The target is a YncE family protein.

Target sequence: MHLVPVTPPAHVQTLSHFDYVATDAERRRVYAAHTGSNALLIVNADTGAVLGQVDVGPLHGVAVDPQSGHVYTGDGEARTVSEVDPAGRTVVRSADVDGKVDAIAYDPALHRVYADEDDGSRIFVVDTQTMKQIGTIKIPGHKPEYLAVDPETHDVYQNIDNLAEVAVIDAGEMKVKRTFQTPDIKHNHPLQFDATYHILLVGGKNGVMASYSRDGRLLGKAAIPAGTDQCDFDQGTHSLACAASGKITVLKLSSNGQLTAVAQMDAAEGVHTLAFDGKTGNIWIVWAQTDGDFIQQLSLAP

Starting minibinder sequence: SKRERIKAVIEEKLGEKDSAFAEDAHDYAEMILDEMAENGVSVEDSARFLSKFIGLGDVEVLADLLREAYKVYQE

Backbone model:
Amino acid sequence: MHLVPVTPPAHVQTLSHFDYVATDAERRRVYAAHTGSNALLIVNADTGAVLGQVDVGPLHGVAVDPQSGHVYTGDGEARTVSEVDPAGRTVVRSADVDGKVDAIAYDPALHRVYADEDDGSRIFVVDTQTMKQIGTIKIPGHKPEYLAVDPETHDVYQNIDNLAEVAVIDAGEMKVKRTFQTPDIKHNHPLQFDATYHILLVGGKNGVMASYSRDGRLLGKAAIPAGTDQCDFDQGTHSLACAASGKITVLKLSSNGQLTAVAQMDAAEGVHTLAFDGKTGNIWIVWAQTDGDFIQQLSLAP
Amino acid sequence: SKRERIKAVIEEKLGEKDSAFAEDAHDYAEMILDEMAENGVSVEDSARFLSKFIGLGDVEVLADLLREAYKVYQE
């Protein structure tokens, strides 16, 4: 397979910075955390046209509710989690939290957003029915990075940069119930969960991606770009995309945990965030460079 | 803390012109400083790596930033 540009890079804005990207495949939307402009950027997933933005603060994390089409944002130094209606271009509600927010994960069945603390050791738990913080989870270490919800057990898996480990959190108790070690990974950051195969994908800035069972048993490993900060996972194709160091790598996960590289492409320096469009299997990349901010759609071609 | 002081060095050296890159630079700083200390990676090589990670082409700004951050890191 090959990654092929659908369009040339499109200039979005100057003097800004992107963080997490998410998609709503049903509503044909791409949402990018345009952190430097304090806004959630709204993009047409069919055309790449910027439709508008919603001001929420210097956001990092983004999570889509596929039922309502609302978007939750982790608003960084604003110390809030916001509920956004992208169709109305409005903030519906905001929840104050006890610290700076980085990544978020959404559990629709429990009506919860888990928001990890930027450069800290906590996860703030927000009830999406009331939009209030209802708990705080202490984690080991200092740098909670990406996290994911297991939709069957409701466990939360938290990647921990400075300990080479993953914390497993009991949703009912709002406490870490165990941890497992990831000794091949350094400066842990991306974490994804395959909800069909029940497999964790855990990676780090040292350029290693590894797959684990729910109980922390290593199943497979593959190379990803050195410096990888963020990845995205397509549940429908079991594909993982990671970007860093001017490269994009796509891995395929098998049901036994094997990771196989299926595509690689050279990309602009600074590309480190991306998202799959679950309807097309295409990938959206956003990035900042010295001369501006850009967005591009890539296709996976046989 | 050392991390907060390193953040402050990064923000100061990038200034207003390059402030959009400050959070990314901080996100990679600990890994890069660890490699400088543990494996003797030069500040020049470290600046080129940071440039590639964050997309800021001014390697001289990043080298100056890392020299100051490394002084704090070693305290």

All structures and binding outcomes described here are computational estimates, and none has been measured.

## Round 1: E30W/M31F

The paired edit E30W/M31F, in binder helix 2, scores above the starting design and becomes the running best. E30 forms a salt bridge with target K143 but also lies near the negative charge of target D161; W30 gives up both and only grazes target H187. F31 keeps the methionine's packing against target H187 and K205 and extends it to N206. Broader packing or relief of repulsion could explain the gain, but the two edits are not tested apart.

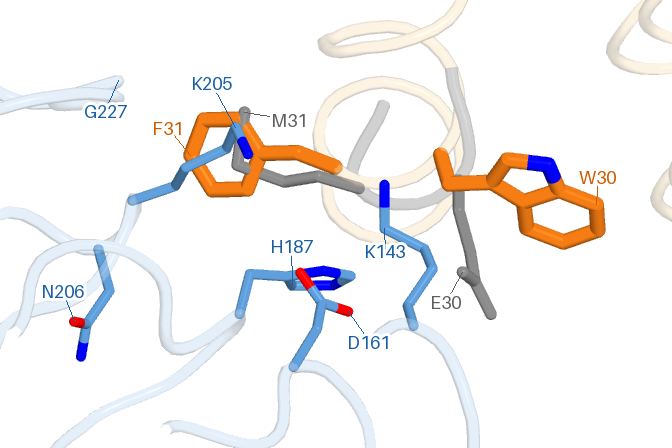
E30W/M31F, with old side chains gray, new ones orange, and target residues including K143, D161, H187 and K205 blue. The close-ups each come from a single predicted structure, whose polar contacts are dashed; the text goes by what most predictions agree on, which may be fewer bonds.

## Round 2: E23A/I54R

The calculation strongly disfavors E23A/I54R. In the running best, binder E23 rests against target H17, and I54, in helix 3, brushes target G270 and A288. The variant has no reliably predicted placement. Alanine may surrender useful packing, or a long, charged arginine may fit poorly beside those small target residues.

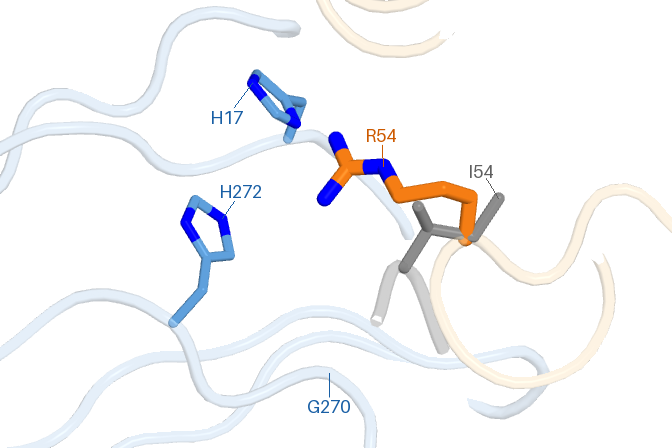
I54R with target H17, G270 and H272.

## Round 3: F53D

F53D scores far below the running best. The phenylalanine, in binder helix 3, lies against target A226, G227 and S245, whereas the aspartate variant cannot be placed with confidence. Losing the ring's packing and stripping water from a carboxylate are plausible costs in this design.

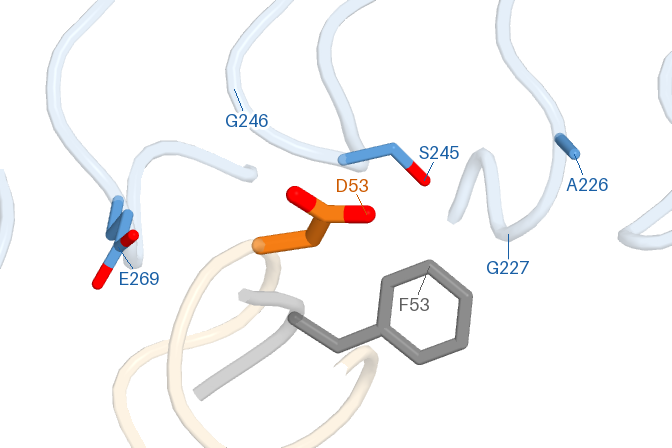
F53D laid onto the earlier pose, near target A226, G227 and S245.

## Round 4: E23L/D27W

With E23L/D27W, both in helix 2, the design is expected to be a much weaker binder. The edits replace the side chain that meets target H17 and remove a negative charge near target D229. Easing that repulsion might seem helpful, yet no dependable binding arrangement emerges. Tryptophan may be too bulky here, although the leucine could also be responsible.

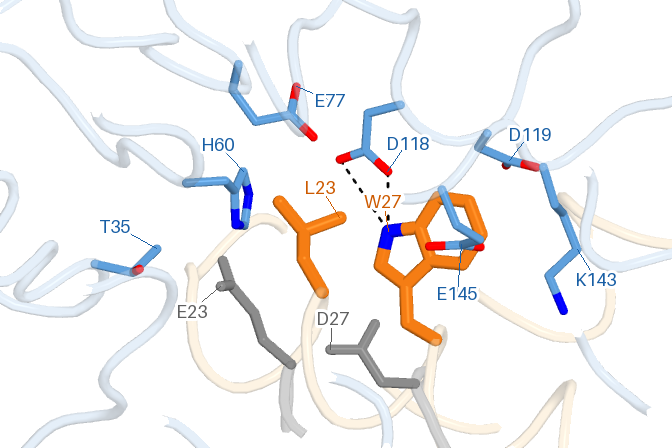
E23L/D27W with target residues including H60, D118, D119 and K143.

## Round 5: R3M/D27P

R3M/D27P is heavily disfavored by the calculation, and the binder's position becomes uncertain. R3, in binder helix 1, pairs with target D119 and leans on target H142. Methionine cannot form that salt bridge, while proline lacks the backbone NH needed for regular helical hydrogen bonding and may distort helix 2. Either edit could account for the loss.

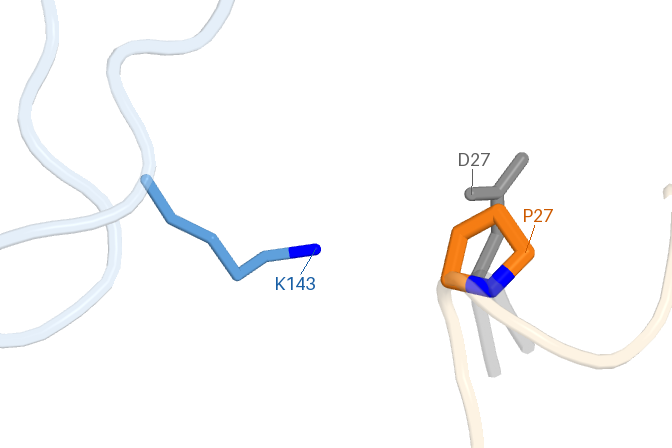
D27P laid onto the earlier pose, with target K143.

## Round 6: R3K

The conservative edit R3K scores below the running best. Lysine preserves the positive charge facing target D119, but the complex is no longer confidently modelled. Charge alone therefore seems insufficient: arginine's reach and flat guanidinium group may be better suited to engaging target D119 and H142 together.

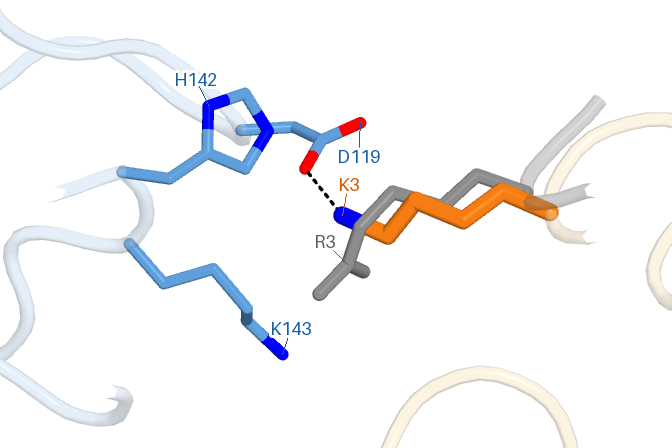
R3K with target D119, H142 and K143.

## Round 7: Y28Q

Y28Q, in helix 2, is expected to give a much stronger binder and is carried forward. Like tyrosine, glutamine lies against target K205 and hydrogen-bonds to the backbone of target G227. The differences appear elsewhere: binder D24 gains a hydrogen bond to target H272, and the backbone of binder D27 gains one to K205. Meanwhile, binder F53 leaves target A226 and G227, and binder E35 loses its salt bridge to target K186. The smaller side chain may let the helix settle more comfortably while keeping the same polar anchor.

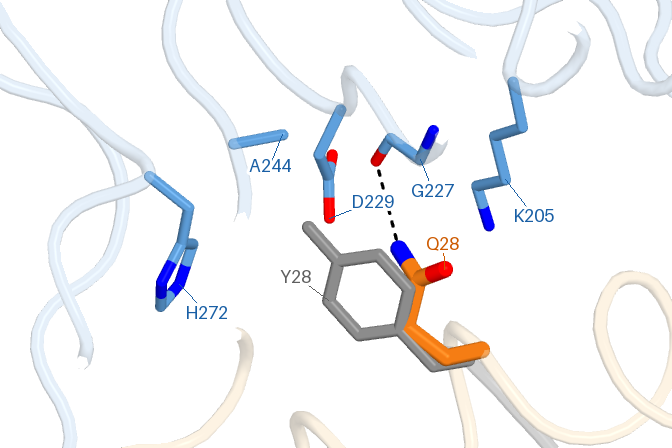
Y28Q with target residues including K205, G227 and H272.

## Round 8: F53D

Repeated with Q28 in place, F53D scores far below the new running best. Binder F53 now sits against target A244 and H272, and its backbone hydrogen-bonds to H272. With aspartate there is again no trustworthy placement, which suggests that this design also depends on the ring's packing.

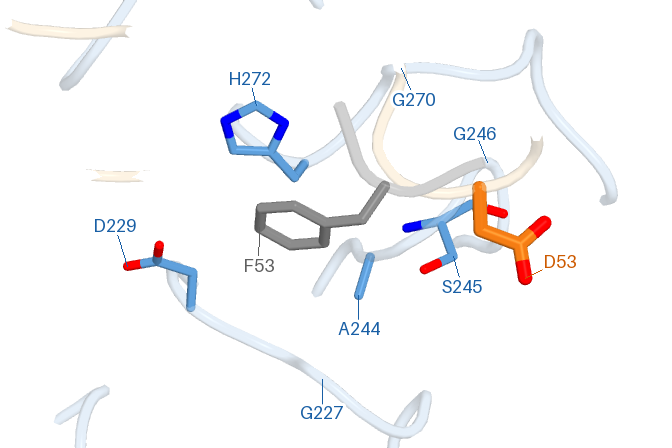
F53D laid onto the earlier pose, near target A244, S245 and H272.

## Round 9: F49I/K52N

The helix 3 pair F49I/K52N is strongly disfavored by the calculation. Binder F49 covers target A226, while K52 lies along target S245 and E269 and makes a backbone-to-backbone hydrogen bond with G270. The variant docks differently: I49 has no consistent partner, and N52 meets target A244 and hydrogen-bonds to the S245 backbone. One or both original residues probably help hold helix 3 in position.

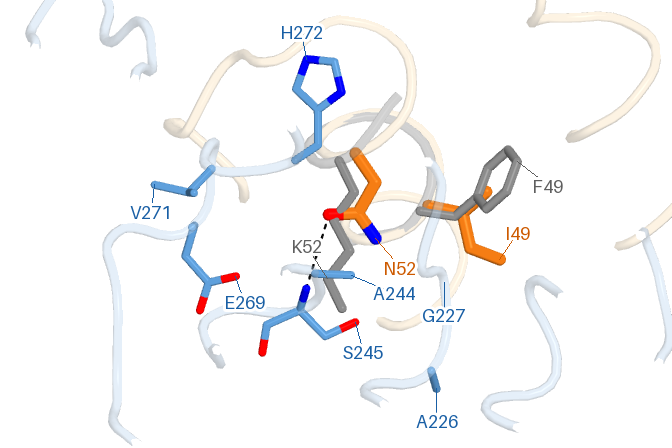
F49I/K52N, with the old binder laid onto the new pose, near target A226, A244, S245 and E269.

## Round 10: D27A/F49L

A much weaker binder is expected from D27A/F49L. Alanine removes the charge near target D229, and leucine replaces the ring on target A226, leaving a complex too uncertain to interpret. Both this variant and the previous one lack binder F49, hinting that the aromatic ring matters, though neither isolates it.

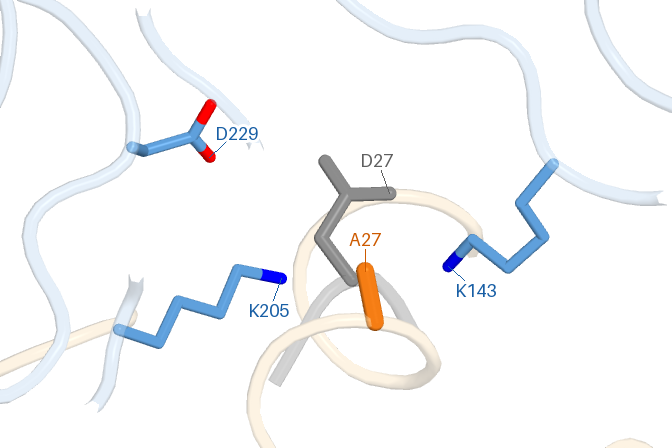
D27A laid onto the earlier pose, with target K143, K205 and D229.

## Round 11: D27V/F31L

D27V/F31L scores far below the running best and yields no reliable binding geometry. Before the edits, the backbone of binder D27 hydrogen-bonds to target K205, and F31 spans target H187, K205, N206 and G227. Leucine may cover that patch less well, and the branched valine may destabilize the helix.

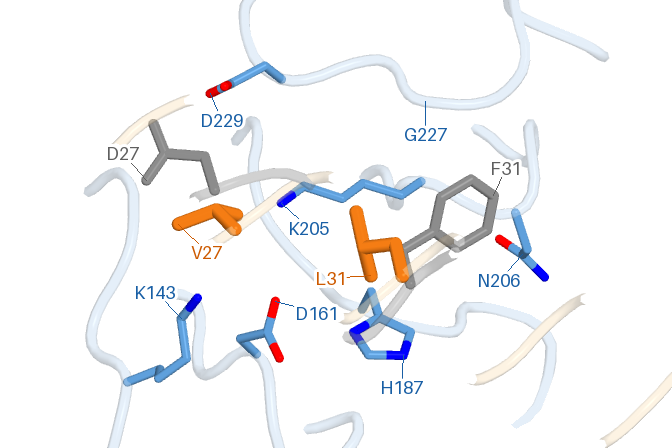
D27V/F31L laid onto the earlier pose, near target H187, K205, N206 and D229.

## Round 12: E23N/F53N

The calculation disfavors E23N/F53N. Binder N23 loses the glutamate's contact with target H17. N53 exchanges the ring's packing on target A244 and H272 for packing and a hydrogen bond at S245. Elsewhere, the backbone of binder G57 gains a hydrogen bond to target T290, while binder D24 loses its bond to H272. The new contacts apparently do not repay the losses.

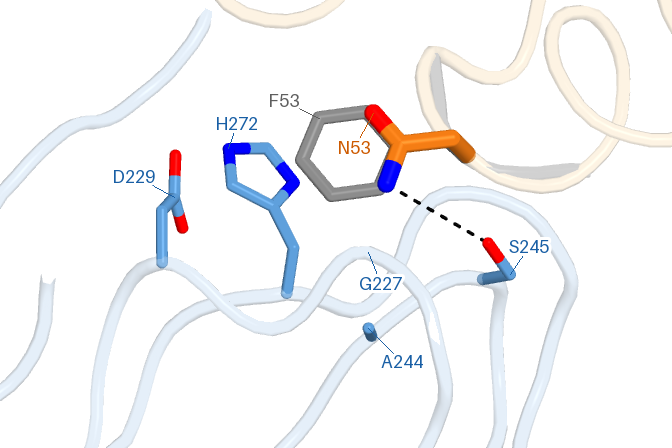
F53N with target residues including A244, S245 and H272.

## Round 13: R3H/F21L

R3H/F21L is expected to be a weaker binder than the running best. Binder R3 now rests on target H142, close to the positive K143, whereas H3 hydrogen-bonds to target D119. In helix 2, F21 lies against target A288 and Q289, but L21 only skims target H17. Binder A20, E23 and D24 also lose contacts, suggesting that this end of the helix loosens, although either edit could contribute.

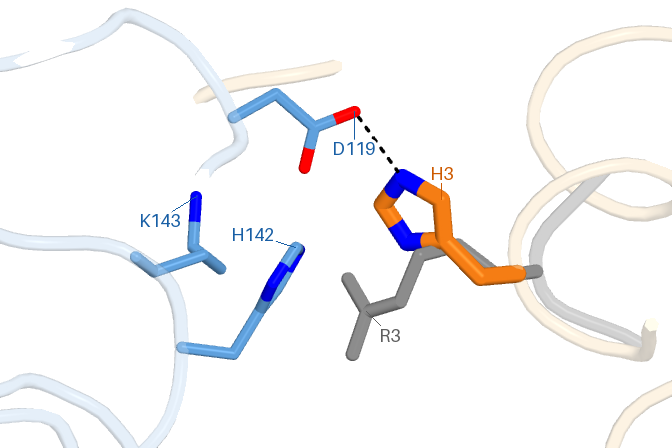
R3H with target D119, H142 and K143.

## Round 14: D18Y/F53D

D18Y/F53D scores above the running best and replaces it. D18, in a binder loop, has no lasting target contact, and Y18 makes only a glancing one with target T290. D53 keeps the backbone hydrogen bond to target H272, and now nestles against target S245 and hydrogen-bonds to its backbone. Binder F21, Q28 and F49 gain interactions with target T290, K205 and S245, respectively, while binder A20 and D24 lose theirs with target S16 and H272.

This variant differs from that of round 8 only by D18Y, so that edit is what makes D53 acceptable in the prediction. The tyrosine's slight contact does not explain the effect; it may act indirectly, by steadying the loop or removing a negative charge.

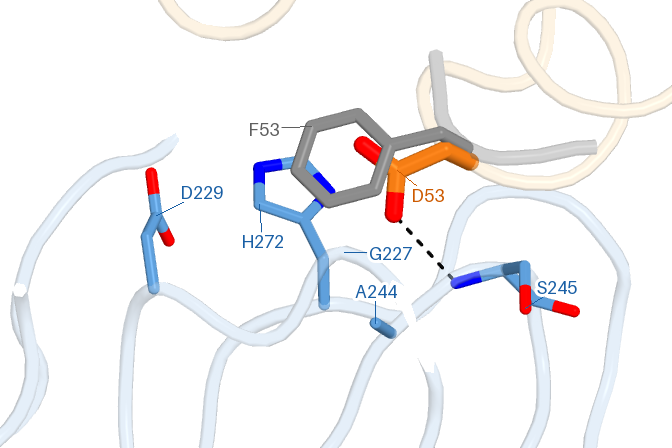
F53D with target residues including A244, S245 and H272.

## Round 15: F21L

On its own, F21L is strongly disfavored by the calculation. Binder F21 fits against target L15, A288, Q289 and T290, and leucine maintains none of these contacts. Binder A20 also leaves L15, and Q28 loses its hydrogen bond to target K205. Hydrophobicity alone seems inadequate here, where a broad ring can bridge separate segments of the target.

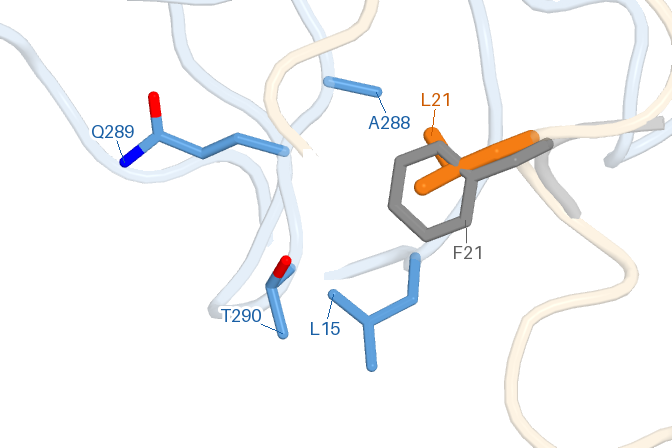
F21L with target L15, A288, Q289 and T290.

## What the predictions favor

The best design overall is that of round 14, which carries D18Y/Y28Q/E30W/M31F/F53D. It scores far above the start and has a confidently predicted interface.

Final sequence: SKRERIKAVIEEKLGEKYSAFAEDAHDQAWFILDEMAENGVSVEDSARFLSKDIGLGDVEVLADLLREAYKVYQE

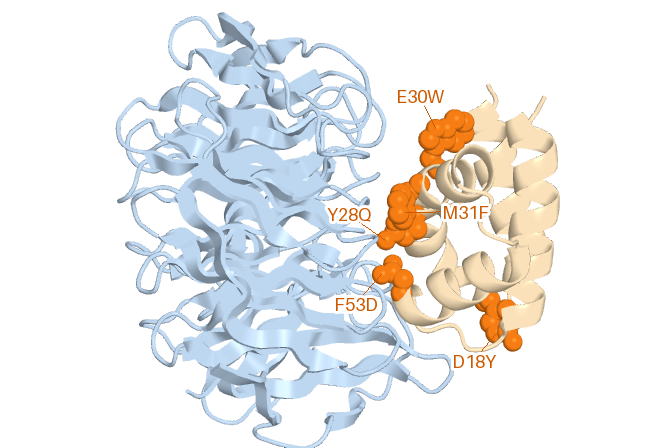
The final complex, with the target pale blue, the binder pale orange and side chains that differ from the start as orange spheres.

The predictions favor aromatic binder residues on the target's surface: F21 against target L15 and A288 to T290, F31 against target H187 and K205, and F49 against target A226 and S245. Only F21 is tested alone, but every variant that puts leucine or isoleucine at one of these positions scores lower.

Among the binder's polar positions, glutamine is strongly preferred to tyrosine at 28, where it hydrogen-bonds to target K205 and G227. Arginine is preferred to lysine at 3, at least in the earlier design where they are compared. Binder K7 and E38 form salt bridges with target D119 and K186, binder D34 hydrogen-bonds to target H187, and the backbones of binder K52 and D53 bond to target G270 and H272.

The calculations argue against replacing binder E23 or D27 despite nearby negative charges on the target, though both are changed only in paired edits. They also discourage aspartate at binder position 53 as a lone edit: it is favored only in the company of D18Y.